Shaping a nanobody against a bacterial DNA ligase domain-containing protein

The nanobody covers a helical surface rich in acidic and aromatic side chains, along with the loops beside it. This surface belongs to the target, a bacterial NAD-dependent DNA ligase adenylation domain-containing protein.

Target sequence: MNELIRQKIRQYLVHSFLYYQLDESIISDQHYDEICFEVLQLMETDADAHLLPYHELVKTSLSDDASGFSIRKYPAEIISSAMHLLYQHNPVKSMSFDTFLSRFGYSLS

Starting nanobody: QLQLVESGGGLVQAGGSMRLSCAASRNVGGFIAGWHRQAPGKQRELVAKIYGDRTLYADSVKGRFTISRDNTKNTVYLQMNSLKVEDTAVYYCAAARIRTQEYYWGQGTQVTVSS

Co-folded model of the target and the binder:
């Protein structure tokens, strides 16, 4: 079990969702490309990569586009993490998280 | 727009070495650079990629090929050692910015390894 590798995979999925599904970016283009290249390298060199969470989703997306561009359906926990991260990045703090979600067409119910 | 021009290909004996160069029309420091190859009757395949200090190699070339770049010359290199007949292919230089889906290819240079 490698927590650092698991974190990098989550970063890949979170930032792919924000950029390609919501047209939002909280990291630079170069930082996103670094994450993509690092995940690709890990998937190609780590003998236990098949044991990581979301392995097939990540492997398929990187084989096709070398990025998360082709991913159409994200795990619910990734969406939740992405929306919380975007909310924390938002400089306007007077809005509840529920109201924030509704701006993007999401609800907790 | 980015232009990529490969050079350095040709005929070489098995066991020999060869260095390919890829001249870019402008600075490629922010691009993922790489080399691909296509043998007759086969699909184009990845050979090597470089981004910053990170590299990635196909299993078939690990330990024999080295990718590098010189950003002051806008040039990407592929050093090929211990060449084998199966390395015979057209070699293509590539550059990409992944998030914006910008992909550029050179015209290719032939490498022929004779026994």
């Amino acid at each position: 079990m490698n927590e650092l590798i698991r974190q990098k995979i989550r970063q890949y999925l979170v930032h792919s969702f924000l950029y390609y599904q919501l047209d939002e970016s909280i990291i630079s283009d170069q930082h996103y490309d670094e994450i993509c290249f690092e995940v690709l390298q890990l998937m190609e060199t780590d003998a236990d990569a098949h044991l990581l969470p979301y392995h097939e989703l990540v492997k398929t997306s990187l084989s096709d586009d070398a990025s998360g561009f082709s991913i159409r359906k994200y795990p619910a926990e990734i969406i939740s993490s992405a929306m919380h991260l975007l909310y924390q990045h938002n400089p306007v703090k007077s809005m509840s998280f529920d109201t924030f979600l509704s701006r993007f067409g999401y609800s907790l119910s | 727009q980015l232009q990529l021009v490969e050079s350095g290909g040709g005929l070489v004996q098995a066991g020999g070495s060869m260095r390919l160069s890829c001249a870019a029309s402008r600075n490629v420091g922010g691009f993922i650079a790489g080399w691909h190859r296509q043998a007759p009757g086969k699909q184009r395949e990845l050979v090597a990629k470089i981004y910053g200090d990170r590299t990635l190699y196909a299993d078939s070339v690990k330990g024999r090929f080295t990718i590098s770049r010189d950003n002051t010359k806008n040039t990407v290199y592929l050093q090929m050692n211990s060449l084998k007949v199966e390395d015979t292919a057209v070699y293509y230089c590539a550059a990409a910015r992944i998030r914006t889906q910008e992909y550029y290819w050179g015209q290719g240079t032939q490498v022929t390894v004779s026994s």

All structures and binding effects here come from calculation, not experiment. Residues are numbered sequentially along each chain, not by an antibody scheme. Every mutation is made in the working design, meaning the best nanobody so far, and is kept only where stated.

1. What follows from R97K and R99K together in CDR3? R97 only grazes the target's D33, while R99 lies against target Y19, D29 and Y32, forms a salt bridge with D29, and hydrogen-bonds to S25 and, through its backbone, to Y20 and D33. Predicted binding is improved, and both mutations enter the working design. K97 stays peripheral, while K99 keeps the arginine's contacts and adds a hydrogen bond to the backbone of target I27. Elsewhere, binder K49 gains a salt bridge to target D65, and binder I98 loses some packing. Lysine may fit better at position 99, but neither mutation is tested alone.

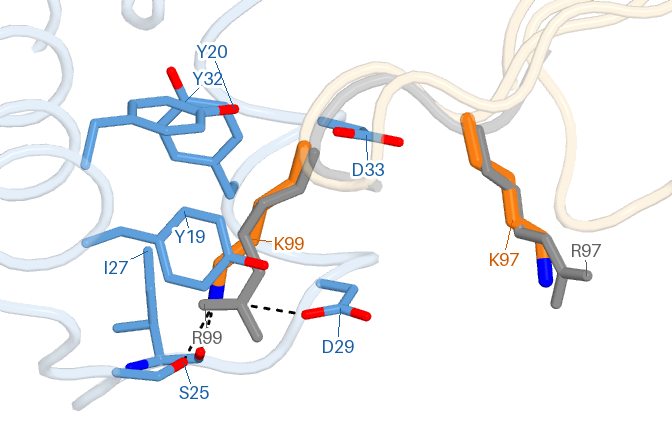
R97K and R99K near target Y19, D29, Y32 and D33, with old side chains gray, new ones orange and target residues blue. These views use one predicted model apiece and draw its polar contacts as dashes; the text follows the consensus of the predictions, so the two can differ.

2. In CDR2, Y51 rests against the target's D33, E34 and F37. How does Y51K fare? It ranks far worse, and the model finds no reliable placement for the nanobody. Although the nearby acids might seem to invite a positive charge, the broad packing face of a ring probably matters more.

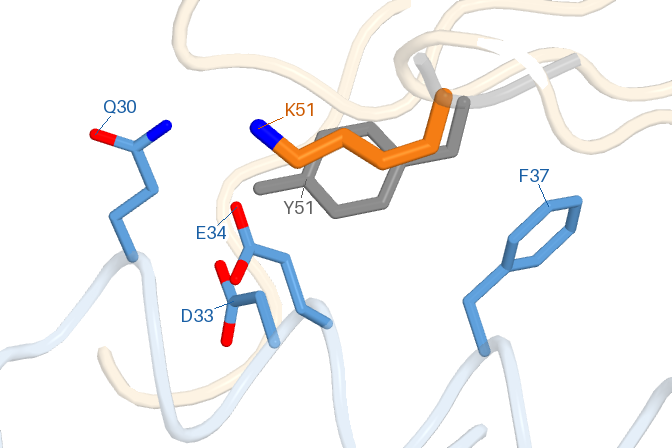
Y51K beside target Q30, D33, E34 and F37.

3. What if that tyrosine changes by Y51F, together with L56I at a CDR2 residue touching the target's L40 and E44? The calculation favors the pair, and both are kept. F51 retains the packing against target D33, E34 and F37, so the hydroxyl appears dispensable. I56 meets target F37, L40 and Q41, giving up E44. Isoleucine branches closer to the backbone and may suit this largely nonpolar patch, though the credit cannot be divided between the mutations.

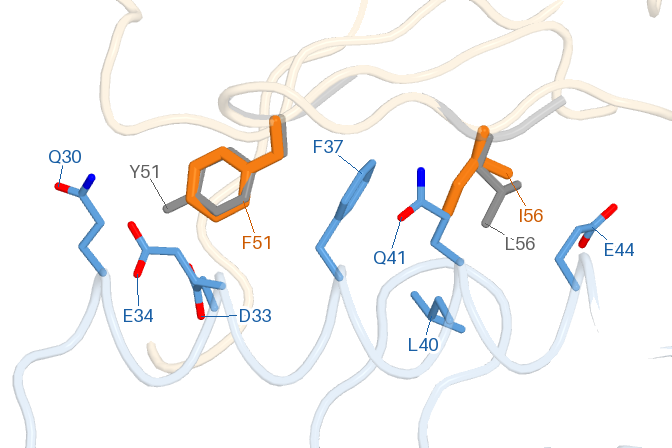
Y51F and L56I with target D33, E34, F37, L40, Q41 and E44.

4. A96 in CDR3 makes no lasting contact with the target. Does A96Q matter? The variant is predicted to bind far worse. Q96 finds no steady partner either, and the nanobody shifts: its I32 and K49 leave target F37, while its F51 trades target D33 for D65 and A66. A small residue here may help the binding loops sit properly.

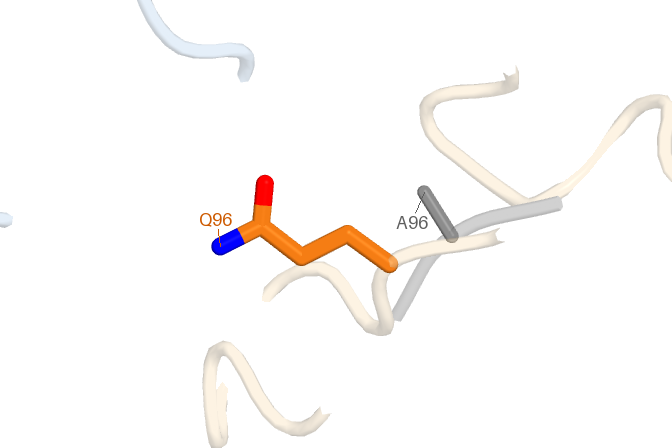
A96Q, with no target residue close enough to draw.

5. K99 lies against the target's Y19 and Y32 and pairs with its D29. What does K99F do? By the model, this variant is far less likely to bind, and no dependable pose emerges. A ring could in principle pack with tyrosines, but it cannot replace lysine's salt bridge or side-chain hydrogen bonds, which probably explains the loss.

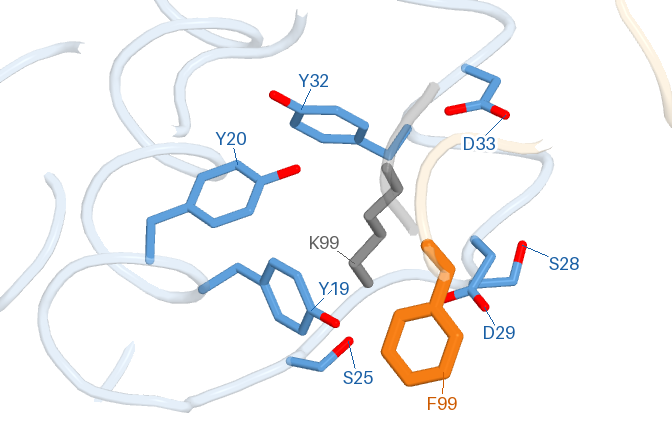
K99F, laid onto the earlier design's pose, near target Y19, Y20, D29 and Y32.

6. Suppose K99F comes with I56L, replacing the isoleucine that touches target F37, L40 and Q41. What then? The combination is strongly disfavored by the calculation, and its contacts cannot be assigned with confidence. Leucine was accommodated in the starting design, and K99F alone causes a large loss, so position 99 is the likelier cause.

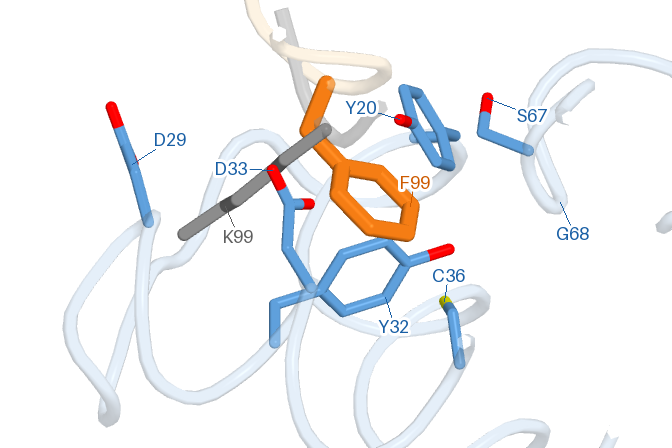
K99F in this variant, laid onto the earlier design's pose, near target Y20, D29, Y32 and D33.

7. K49 in CDR2 touches the target's F37 and forms a salt bridge with its D65. What is the effect of K49R? Predicted binding is sharply reduced. R49 still meets target F37 but loses D65. Positive charge alone seems insufficient, perhaps because arginine's larger, flat end group cannot adopt the geometry that lysine does.

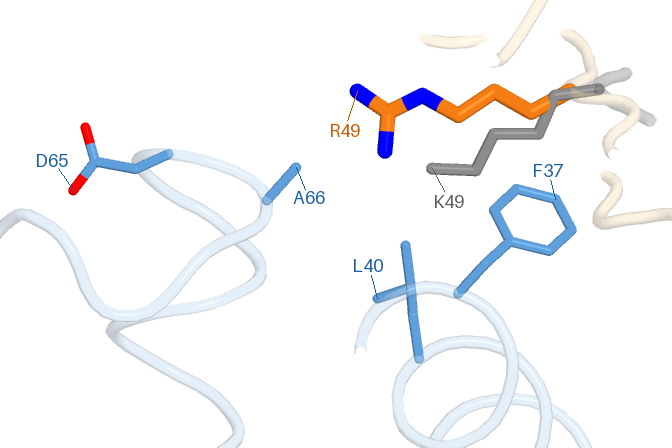
K49R with target F37, L40, D65 and A66.

8. How do F51N and K99R fare together, given that F51 covers target D33, E34 and F37 and K99 pairs with target D29? The variant ranks far worse, with no trustworthy bound arrangement. Arginine at 99 made most of lysine's contacts in the starting design, so suspicion falls on losing the ring at 51, although this variant does not isolate it.

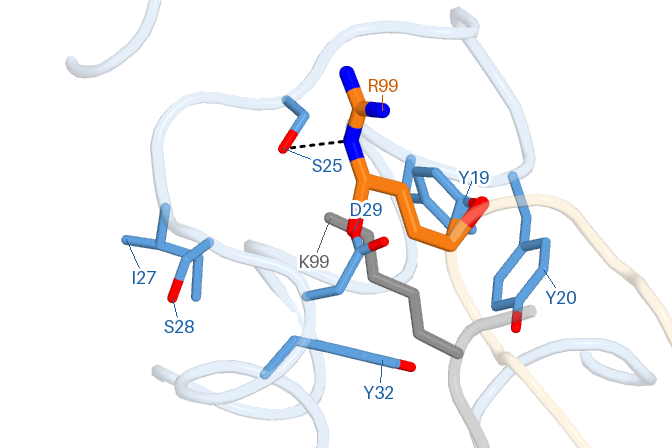
K99R among target Y19, Y20, S25, D29 and Y32.

9. I32 in CDR1 leans on the target's F37, and K99 holds its polar contacts around target D29. What comes of I32W with K99I? The pair is predicted to bind far worse, and the model cannot settle on a pose. Like phenylalanine, isoleucine removes the charge at 99. Tryptophan might also crowd target F37, but its separate effect is unknown.

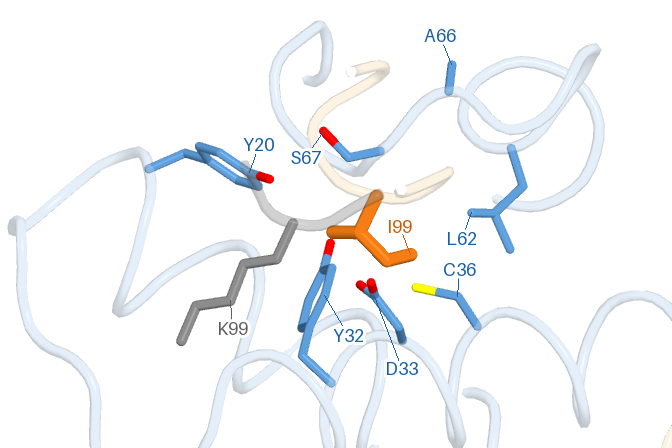
K99I, laid onto the earlier design's pose, near target Y20, Y32, D33 and C36.

10. R54 in CDR2 lies along the target's F37, E38 and Q41, with a salt bridge to E38 and a hydrogen bond to Q41. Where does R54I rank? It ranks worse than the working design. I54 touches the same residues but makes neither polar bond, and the backbone of binder T55 loses its hydrogen bond to target Q41. Packing apparently supplies only part of what arginine offers.

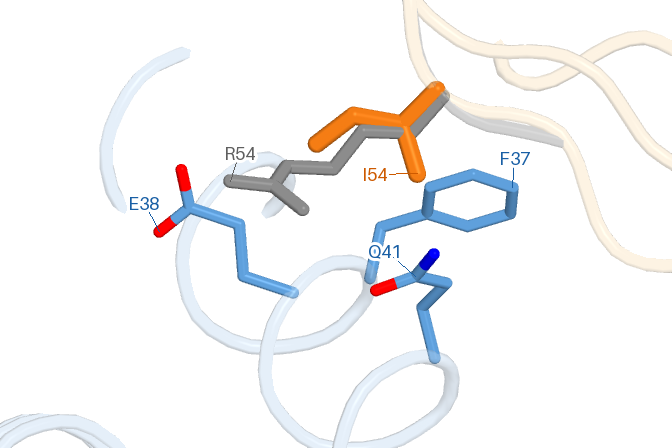
R54I beside target F37, E38 and Q41.

11. What happens when K49V accompanies R54I, replacing the partners of target D65 and E38 respectively? The model makes binding much less likely and yields no reliable pose. Since R54I alone costs less, the further loss probably comes from valine at 49, which is short and cannot form a salt bridge.

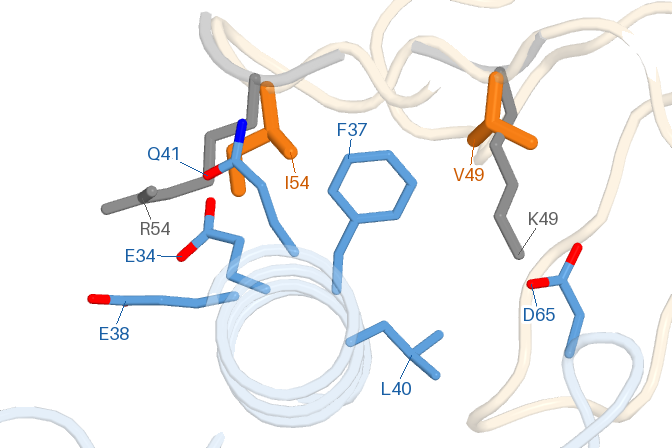
K49V and R54I, laid onto the earlier design's pose, near target F37, E38, Q41 and D65.

12. How does K49Y compare, putting a ring where lysine spans the target's F37 and D65? The calculation strongly disfavors it. Y49 keeps contact with target F37, but the salt bridge is gone, and binder I98 and Y103 also stop packing against target D65. As with arginine, the likely cost is a poorer hold on that target loop.

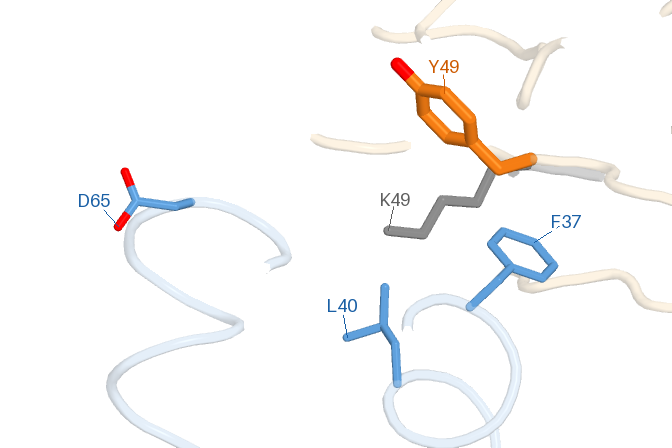
K49Y with target F37, L40 and D65.

13. I98 in CDR3 touches the target's D33, C36, D65 and S67, and its backbone hydrogen-bonds to D33. What does I98L change? Predicted binding is improved, and L98 joins the working design. It keeps the contacts with target D33, C36 and D65, while packing against S67 gives way to a backbone hydrogen bond. Moving the side-chain branch outward may let the main chain approach that serine more comfortably.

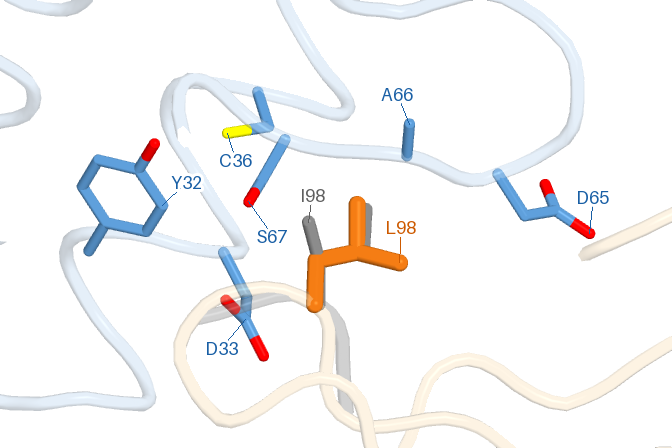
I98L among target D33, C36, D65, A66 and S67.

14. With L98 in place, A96 still has no steady target partner. How does A96Q fare now? Again it ranks far worse. Q96 makes no lasting contact, and although binder L98 gains contacts with target Y20 and A66, binder K49, L98 and Y103 all lose interactions with target D65. The added bulk seems to act indirectly, by disturbing other parts of the interface.

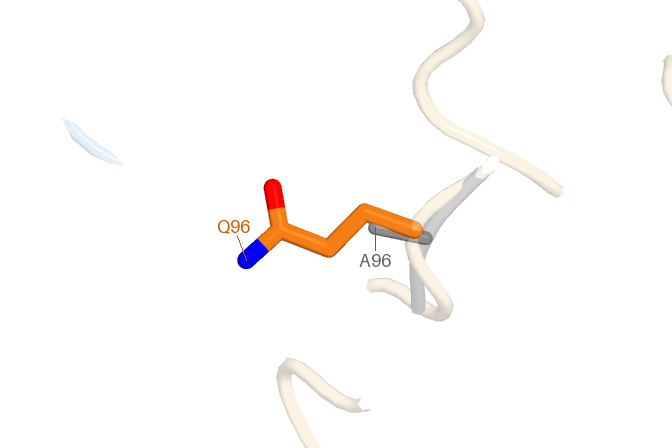
A96Q, with the old binder laid onto the new pose and no target residue close enough to draw.

15. What about R54Q, which puts a neutral polar side chain where arginine bonds to the target's E38 and Q41? This variant is predicted to bind worse. Q54 rests against target F37 and Q41 but loses E38 and the hydrogen bond to Q41. Together with R54I, this suggests that arginine's reach and charge are useful here.

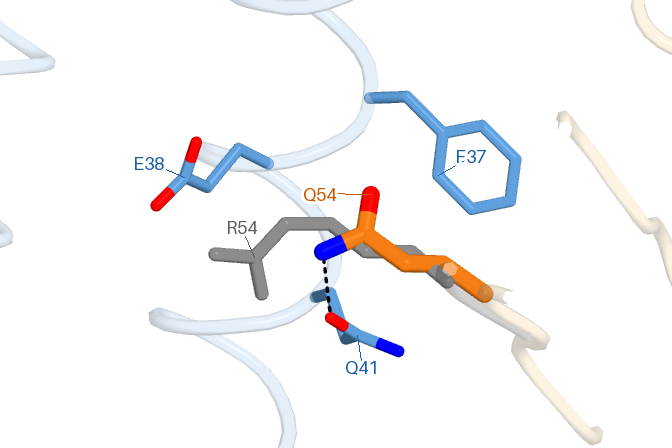
R54Q beside target F37, E38 and Q41.

16. Y103 in CDR3 packs against the target's D65 and hydrogen-bonds to its backbone. What results from Y103H? It is favored by the calculation and is kept. H103 preserves the hydrogen bond without the packing, while binder Q101 gains a hydrogen bond to the backbone of target D65 and contact with A66. The smaller ring may let Q101 settle against this loop.

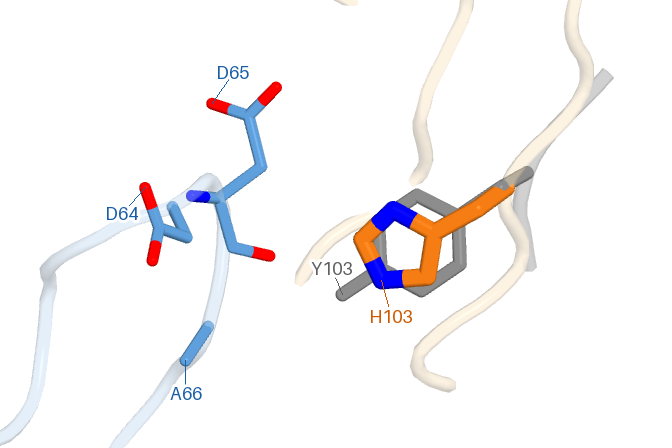
Y103H near target D64, D65 and A66.

The best design overall carries Y51F, L56I, R97K, I98L, R99K and Y103H. It is predicted to bind far better than the starting nanobody, and its interface is modelled with confidence.

Final nanobody: QLQLVESGGGLVQAGGSMRLSCAASRNVGGFIAGWHRQAPGKQRELVAKIFGDRTIYADSVKGRFTISRDNTKNTVYLQMNSLKVEDTAVYYCAAAKLKTQEHYWGQGTQVTVSS

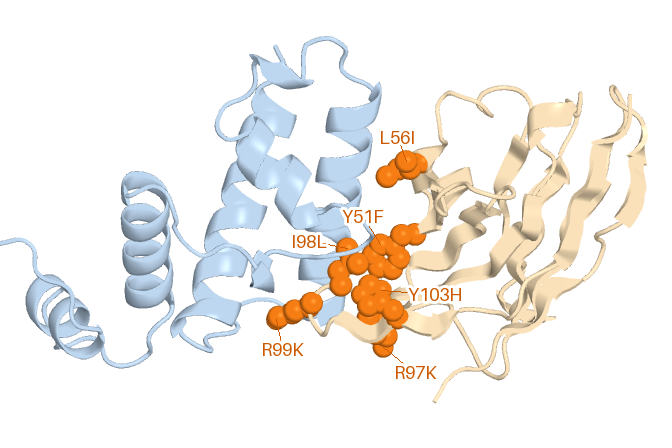
The whole final complex, with the target pale blue, the binder pale orange and side chains that differ from the start as orange spheres.

What does this target want from a binder? The predictions favor nonpolar cover around the target's F37, supplied by binder I32, I56 and an aromatic ring at 51. Around that patch they favor well-placed positive charges: lysine at binder position 49 for target D65, arginine at 54 for target E38 and Q41, and lysine at 99 for target D29 and its polar neighbors. In CDR3 they also prefer leucine at 98 and histidine at 103, which accompany added hydrogen bonds to the target loop containing D65 and S67.

The predictions argue against replacing the binder's ring at 51 with a nonaromatic polar side chain, removing the charge at 54 or 99, or exchanging lysine at 49, even for arginine. They also favor keeping the small alanine at 96 over glutamine, although that position makes no steady contact with the target.